Substitutions in an antibody Fv against an anti-sigma factor antagonist

The binder covers a surface made mostly of loops, bordered by helix and strand residues, on an anti-sigma factor antagonist from Streptomyces. All structures and binding changes described here are computational predictions, not measurements.

Target sequence: MLPNRFDLVVSAQPDVTVVTVTGELDMTTCPYVTRATDDLTLKGQILALDLSALTYMDSSGLNVLLTLRNRAHAEDGVLHLCGVPRQALRVLDLTGTRNLFTLRPCLTP

Starting Fv: VH: EVQLVQSGAEVKKPGSSVKVSCKASGYTFTDYEIHWVRQAPGQGLEWIGEIDPETGRKNYNQKFKDRATLTVDKSTSTAYMELSSLRSEDTAVYYCARTGDKDDYIFGFAIWGQGTLVTVSS VL: DIQMTQSPSSVSASVGDRVTITCKASQGIRDYLAWYQQKPGKSPKLLIYAGNNLQSGVPSRFSDSGSGTDFTLTISSLQPEDFATYFCQQILYLPTTFGGGTKVEIK

Numbering runs sequentially along each chain, and residues without a heavy-chain or light-chain label belong to the target. Each trial alters the best design so far, called the reference, and is compared with it.

Q: Before I order heavy-chain I106Y, is it predicted to hurt binding?

A: No, it is predicted to help greatly, and it is carried forward. The isoleucine in CDR-H3 has no steady target contact. Tyrosine rests against L103 and R104 and hydrogen-bonds to the backbone of G83 and R104, so its ring and hydroxyl probably both contribute. Neighboring heavy-chain Y105 also gains a backbone hydrogen bond with L103.

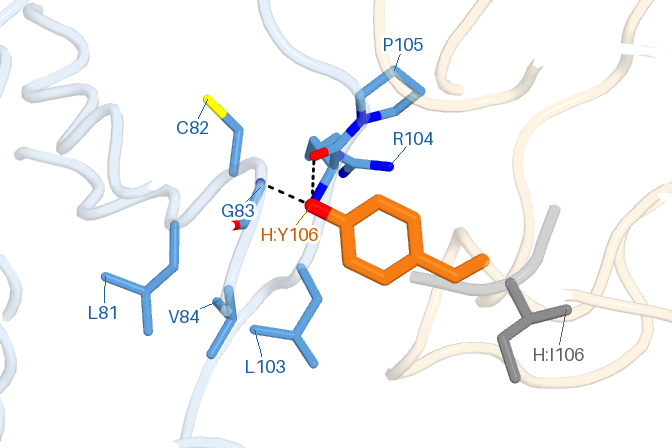
Heavy-chain I106Y, with the old side chain gray, the new one orange, and target residues including G83, L103 and R104 blue. These views use one predicted model apiece and draw its polar contacts as dashes; only those that persist from model to model count as bonds in the text.

Q: Does heavy-chain E33A improve on the reference in modelled binding?

A: No, it is a step backward. This CDR-H1 glutamate forms a salt bridge with R104, while alanine makes no lasting contact. Losing the charge pair is the likely cost.

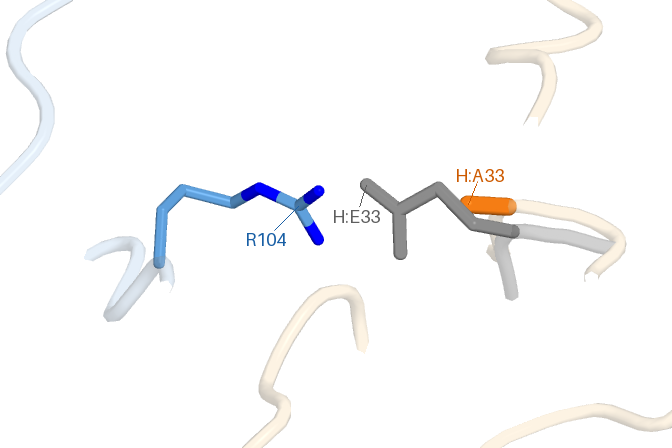
Heavy-chain E33A beside target R104.

Q: Is heavy-chain N59S a gain, a loss or neutral for binding?

A: A predicted loss. The CDR-H2 asparagine only grazes L107, and the shorter serine loses that touch. Light-chain Y93 also leaves T108, but such small changes explain the result poorly.

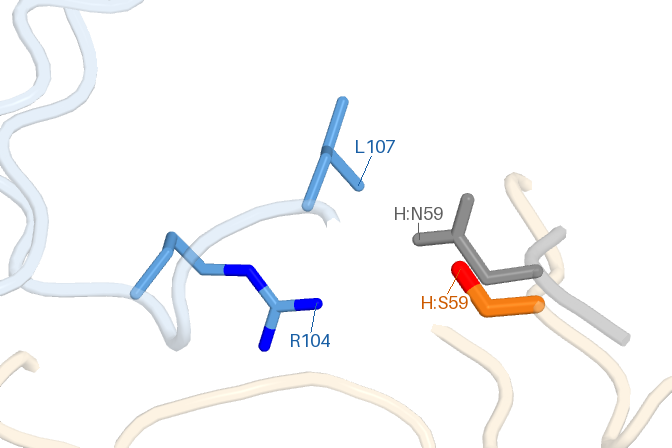
Heavy-chain N59S with target R104 and L107.

Q: Is light-chain R30N expected to bind less or more avidly than the reference?

A: More avidly, and it becomes the reference. In CDR-L1, arginine hydrogen-bonds to the backbone of L51, S52, L54 and G83 and lies against S52 and P85. Asparagine keeps only the S52 bond, but light-chain Y93 gains a hydrogen bond to D50 and contact with L107. The smaller residue may let the light chain settle better.

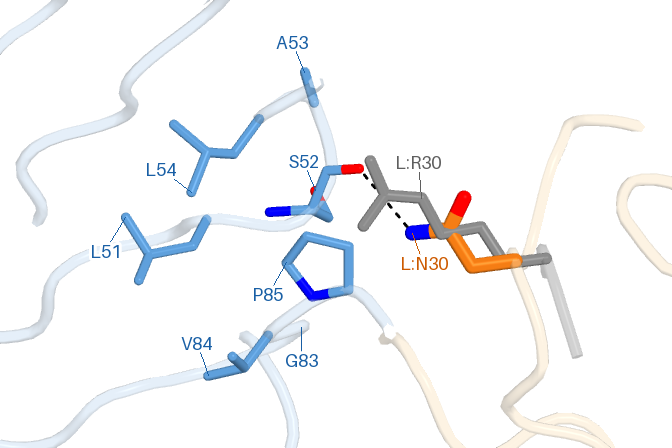
Light-chain R30N with target L51, S52, L54, G83 and P85.

Q: Before light-chain Y93K goes on the order sheet, does it hurt predicted binding?

A: No, it is essentially neutral, and the reference stands. The CDR-L3 tyrosine hydrogen-bonds to D50 and S52 and touches C106, L107 and P109, whereas lysine retains only C106. New backbone hydrogen bonds from CDR-H3 to L103 and R104 may compensate.

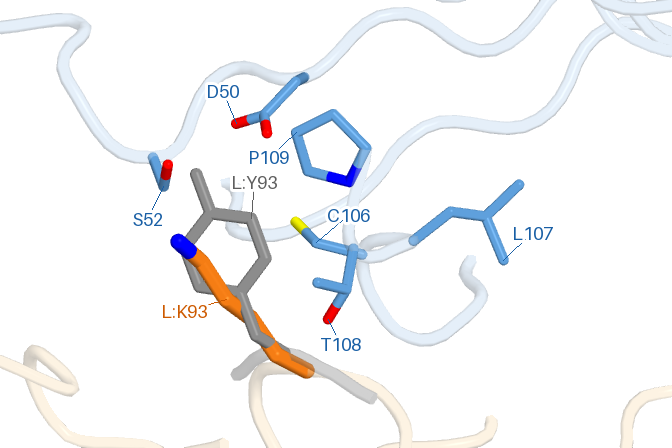
Light-chain Y93K with target D50, S52, C106, L107 and P109.

Q: Is heavy-chain N59Y an improvement over the reference?

A: No, its computed binding is on par, so it is not kept. Tyrosine makes fuller contact with L107 than asparagine does, without apparent benefit. Given the serine result, this position may tolerate growing better than shrinking.

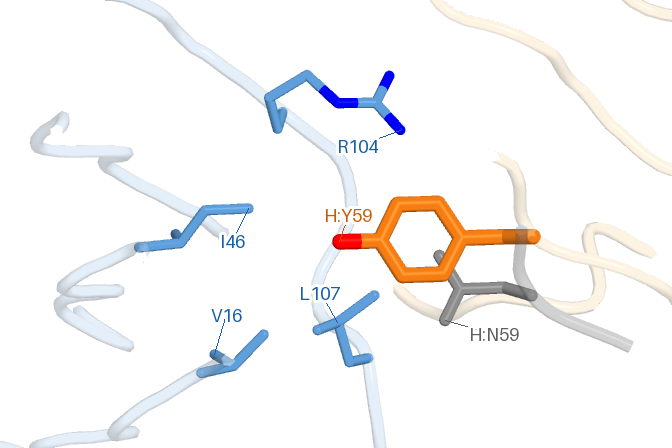
Heavy-chain N59Y with target V16, I46, R104 and L107.

Q: Which label fits light-chain Y32R: gain, loss or neutral?

A: Loss, in the prediction. The CDR-L1 tyrosine lies against G83 and V84 and hydrogen-bonds to the V84 backbone. Arginine preserves the bond but not the packing, which suggests that the ring matters.

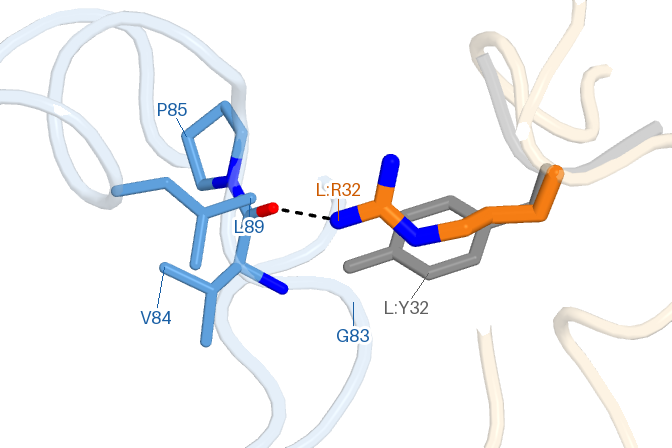
Light-chain Y32R with target G83, V84, P85 and L89.

Q: Does the model have light-chain Y32N binding less or more avidly than the reference?

A: Less avidly. Asparagine gives up both the tyrosine's packing and its bond to V84, again pointing to the ring. With either replacement, light-chain Y93 also loses its hydrogen bond to D50.

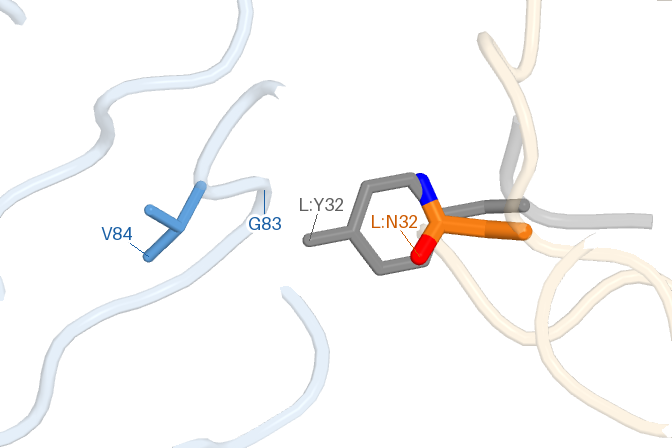
Light-chain Y32N beside target G83 and V84.

Q: If I order heavy-chain R57E, should I expect binding to suffer?

A: Yes, predicted binding suffers badly. The CDR-H2 arginine leans on I46, which glutamate hardly reaches. The contacts alone do not explain so large a drop, though a negative charge near D15 may be unfavorable.

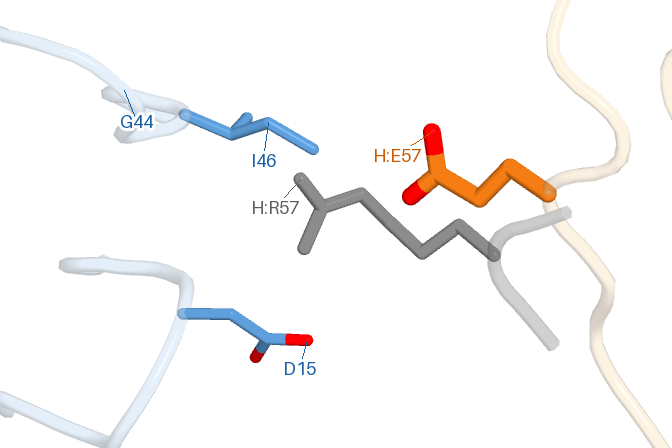
Heavy-chain R57E with target D15, G44 and I46.

Q: Is light-chain T96F a step up from the reference?

A: Yes, it is a predicted improvement and is carried forward. The CDR-L3 threonine has no stable contact, while phenylalanine reaches P105, and aromatic rings generally sit well against proline. Heavy-chain D103 also gains contacts with T102 and L103. Heavy-chain E50 regains a salt bridge with R104, although that also happens in some variants that fare no better.

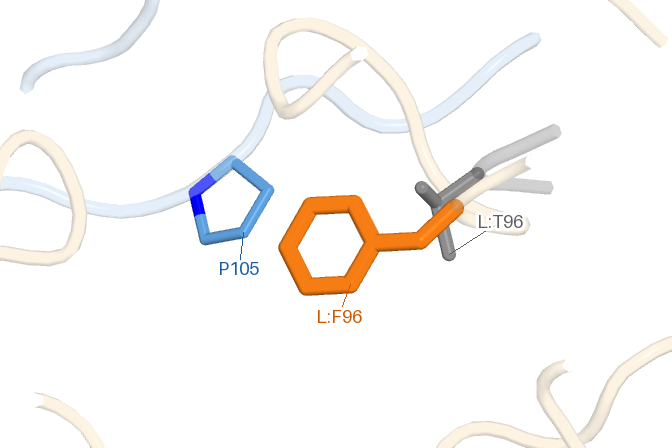
Light-chain T96F beside target P105.

Q: Does light-chain L92Q count as a gain, a loss or neutral?

A: Neutral in computed binding, so leucine stays. Glutamine at this CDR-L3 position trades packing against S52 for packing against G83, and the backbone hydrogen bond with C106 persists. The exchange appears to be even.

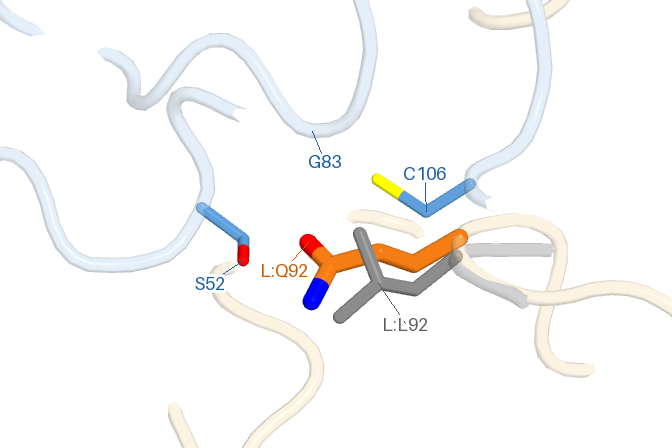
Light-chain L92Q with target S52, G83 and C106.

Q: Would light-chain L94M bind less or more avidly than the reference?

A: Far less avidly, the model predicts. The CDR-L3 leucine sits against P105 and makes backbone hydrogen bonds with C106 and T108. Methionine still touches P105 but loses both bonds, perhaps because its different shape seats the loop less well.

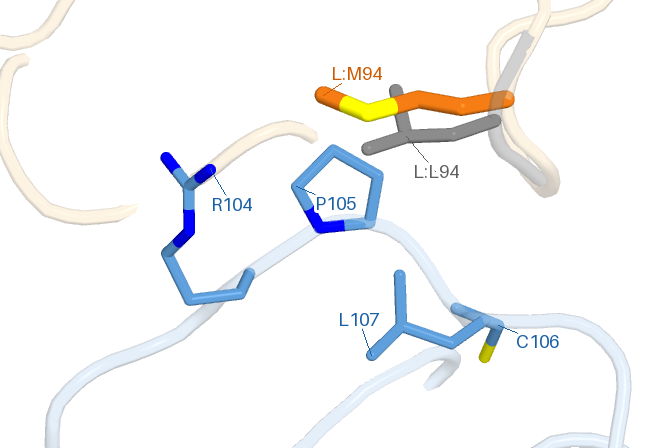
Light-chain L94M with target R104, P105, C106 and L107.

Q: Before I add heavy-chain D103S to the order, does it harm modelled binding?

A: No, it is about neutral, and the reference is unchanged. The CDR-H3 aspartate touches T102 and pairs its backbone with that of L103, while serine makes a backbone hydrogen bond to R98 instead. Heavy-chain D104 loses its salt bridge with R98, but new packing by heavy-chain Y105 and heavy-chain F107 may offset the losses.

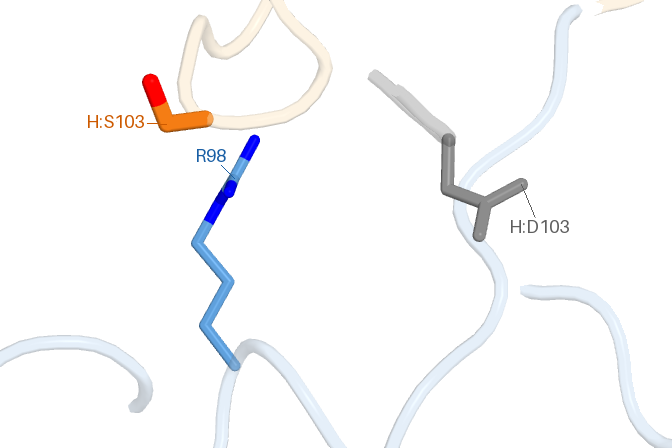
Heavy-chain D103S near target R98, with the old binder laid onto the new pose.

Q: Does light-chain L94Y improve on the reference?

A: No, it is a large step backward in predicted binding. Tyrosine keeps the leucine's contacts and adds L107, yet heavy-chain D103 leaves T102 and heavy-chain Y105 loses its backbone bond with L103. Because the bonds to C106 and T108 survive here, side-chain fit seems a likelier common cause for this result and the methionine one.

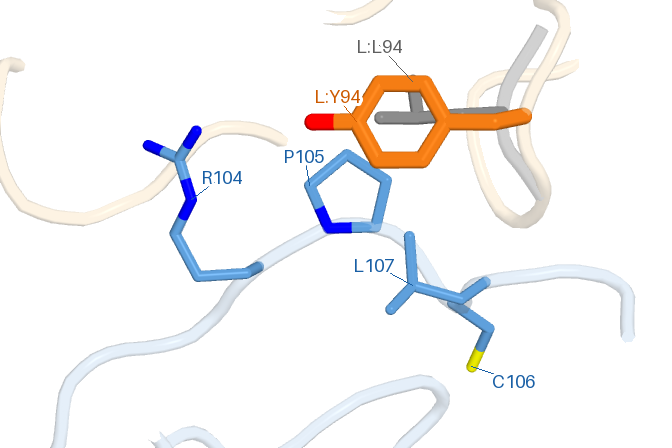
Light-chain L94Y with target R104, P105, C106 and L107.

Q: How would you label light-chain L92T: gain, loss or neutral?

A: A large predicted loss. Threonine holds the backbone bond with C106 but loses the S52 packing and, unlike glutamine, makes none of its own. The salt bridge from heavy-chain E50 to R104 and the bond from light-chain G51 to R86 also disappear. A short side chain branching next to the backbone may fit poorly here.

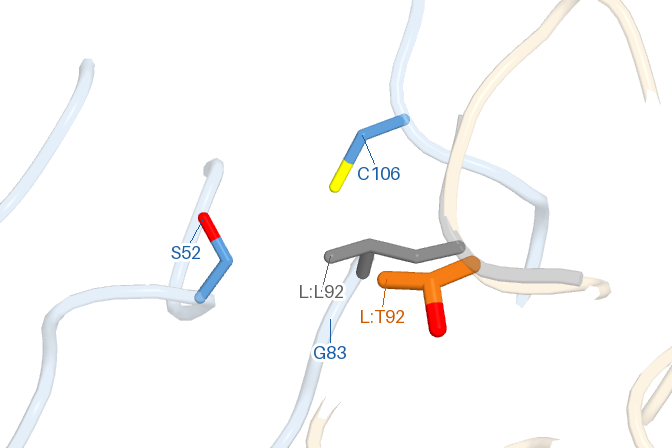
Light-chain L92T with target S52, G83 and C106.

Q: Is light-chain L94I predicted to bind less or more avidly than the reference?

A: Far less avidly. Isoleucine makes the same contacts as leucine with P105, C106 and T108, so the contacts do not explain the drop. Together with methionine and tyrosine, it suggests that leucine's exact shape matters.

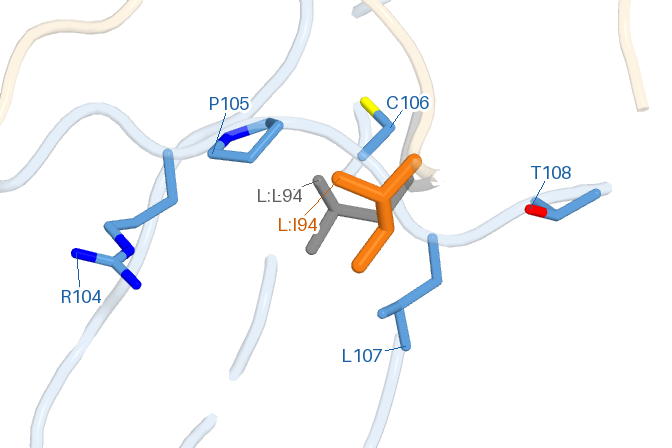
Light-chain L94I with target P105, C106 and T108.

The best design overall is heavy-chain I106Y + light-chain R30N + light-chain T96F. It is predicted to bind far better than the start, and its interface is modelled with confidence.

Final Fv: VH: EVQLVQSGAEVKKPGSSVKVSCKASGYTFTDYEIHWVRQAPGQGLEWIGEIDPETGRKNYNQKFKDRATLTVDKSTSTAYMELSSLRSEDTAVYYCARTGDKDDYYFGFAIWGQGTLVTVSS VL: DIQMTQSPSSVSASVGDRVTITCKASQGINDYLAWYQQKPGKSPKLLIYAGNNLQSGVPSRFSDSGSGTDFTLTISSLQPEDFATYFCQQILYLPFTFGGGTKVEIK

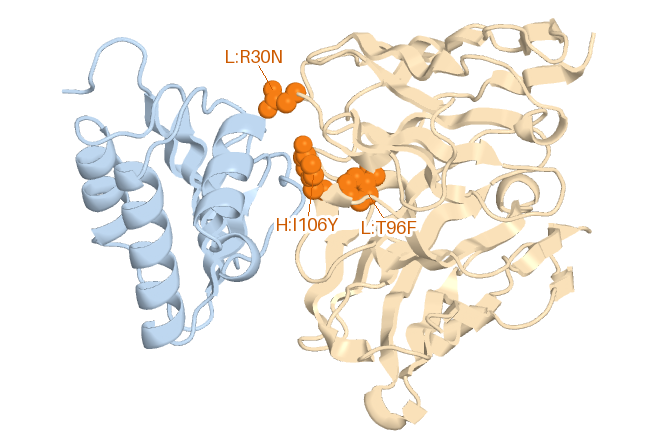
The whole final complex, with the target pale blue, the binder pale orange and the side chains that differ from the start as orange spheres.

The predictions favor a binder that follows the target's L103 to T108 stretch with backbone hydrogen bonds and well-fitted side chains. They favor leucine at light-chain 94 and phenylalanine at light-chain 96 against P105, tyrosine at light-chain 32 against G83 and V84, and tyrosine at heavy-chain 106, which rests on L89 in the final model. Asparagine is preferred to arginine at light-chain 30, and either leucine or glutamine serves at light-chain 92.

Acidic residues meet the target's arginines: heavy-chain E33 and heavy-chain E50 at R104, heavy-chain D104 at R98, and light-chain D31 at R86. Only the first is tested directly, and the predictions favor keeping it.

Lysine at light-chain 93, tyrosine at heavy-chain 59 and serine at heavy-chain 103 are each tolerated without predicted benefit. The predictions argue against reversing the charge of heavy-chain R57, shrinking heavy-chain N59, removing the ring of light-chain Y32, placing threonine at light-chain 92, or replacing light-chain L94 even with a close relative.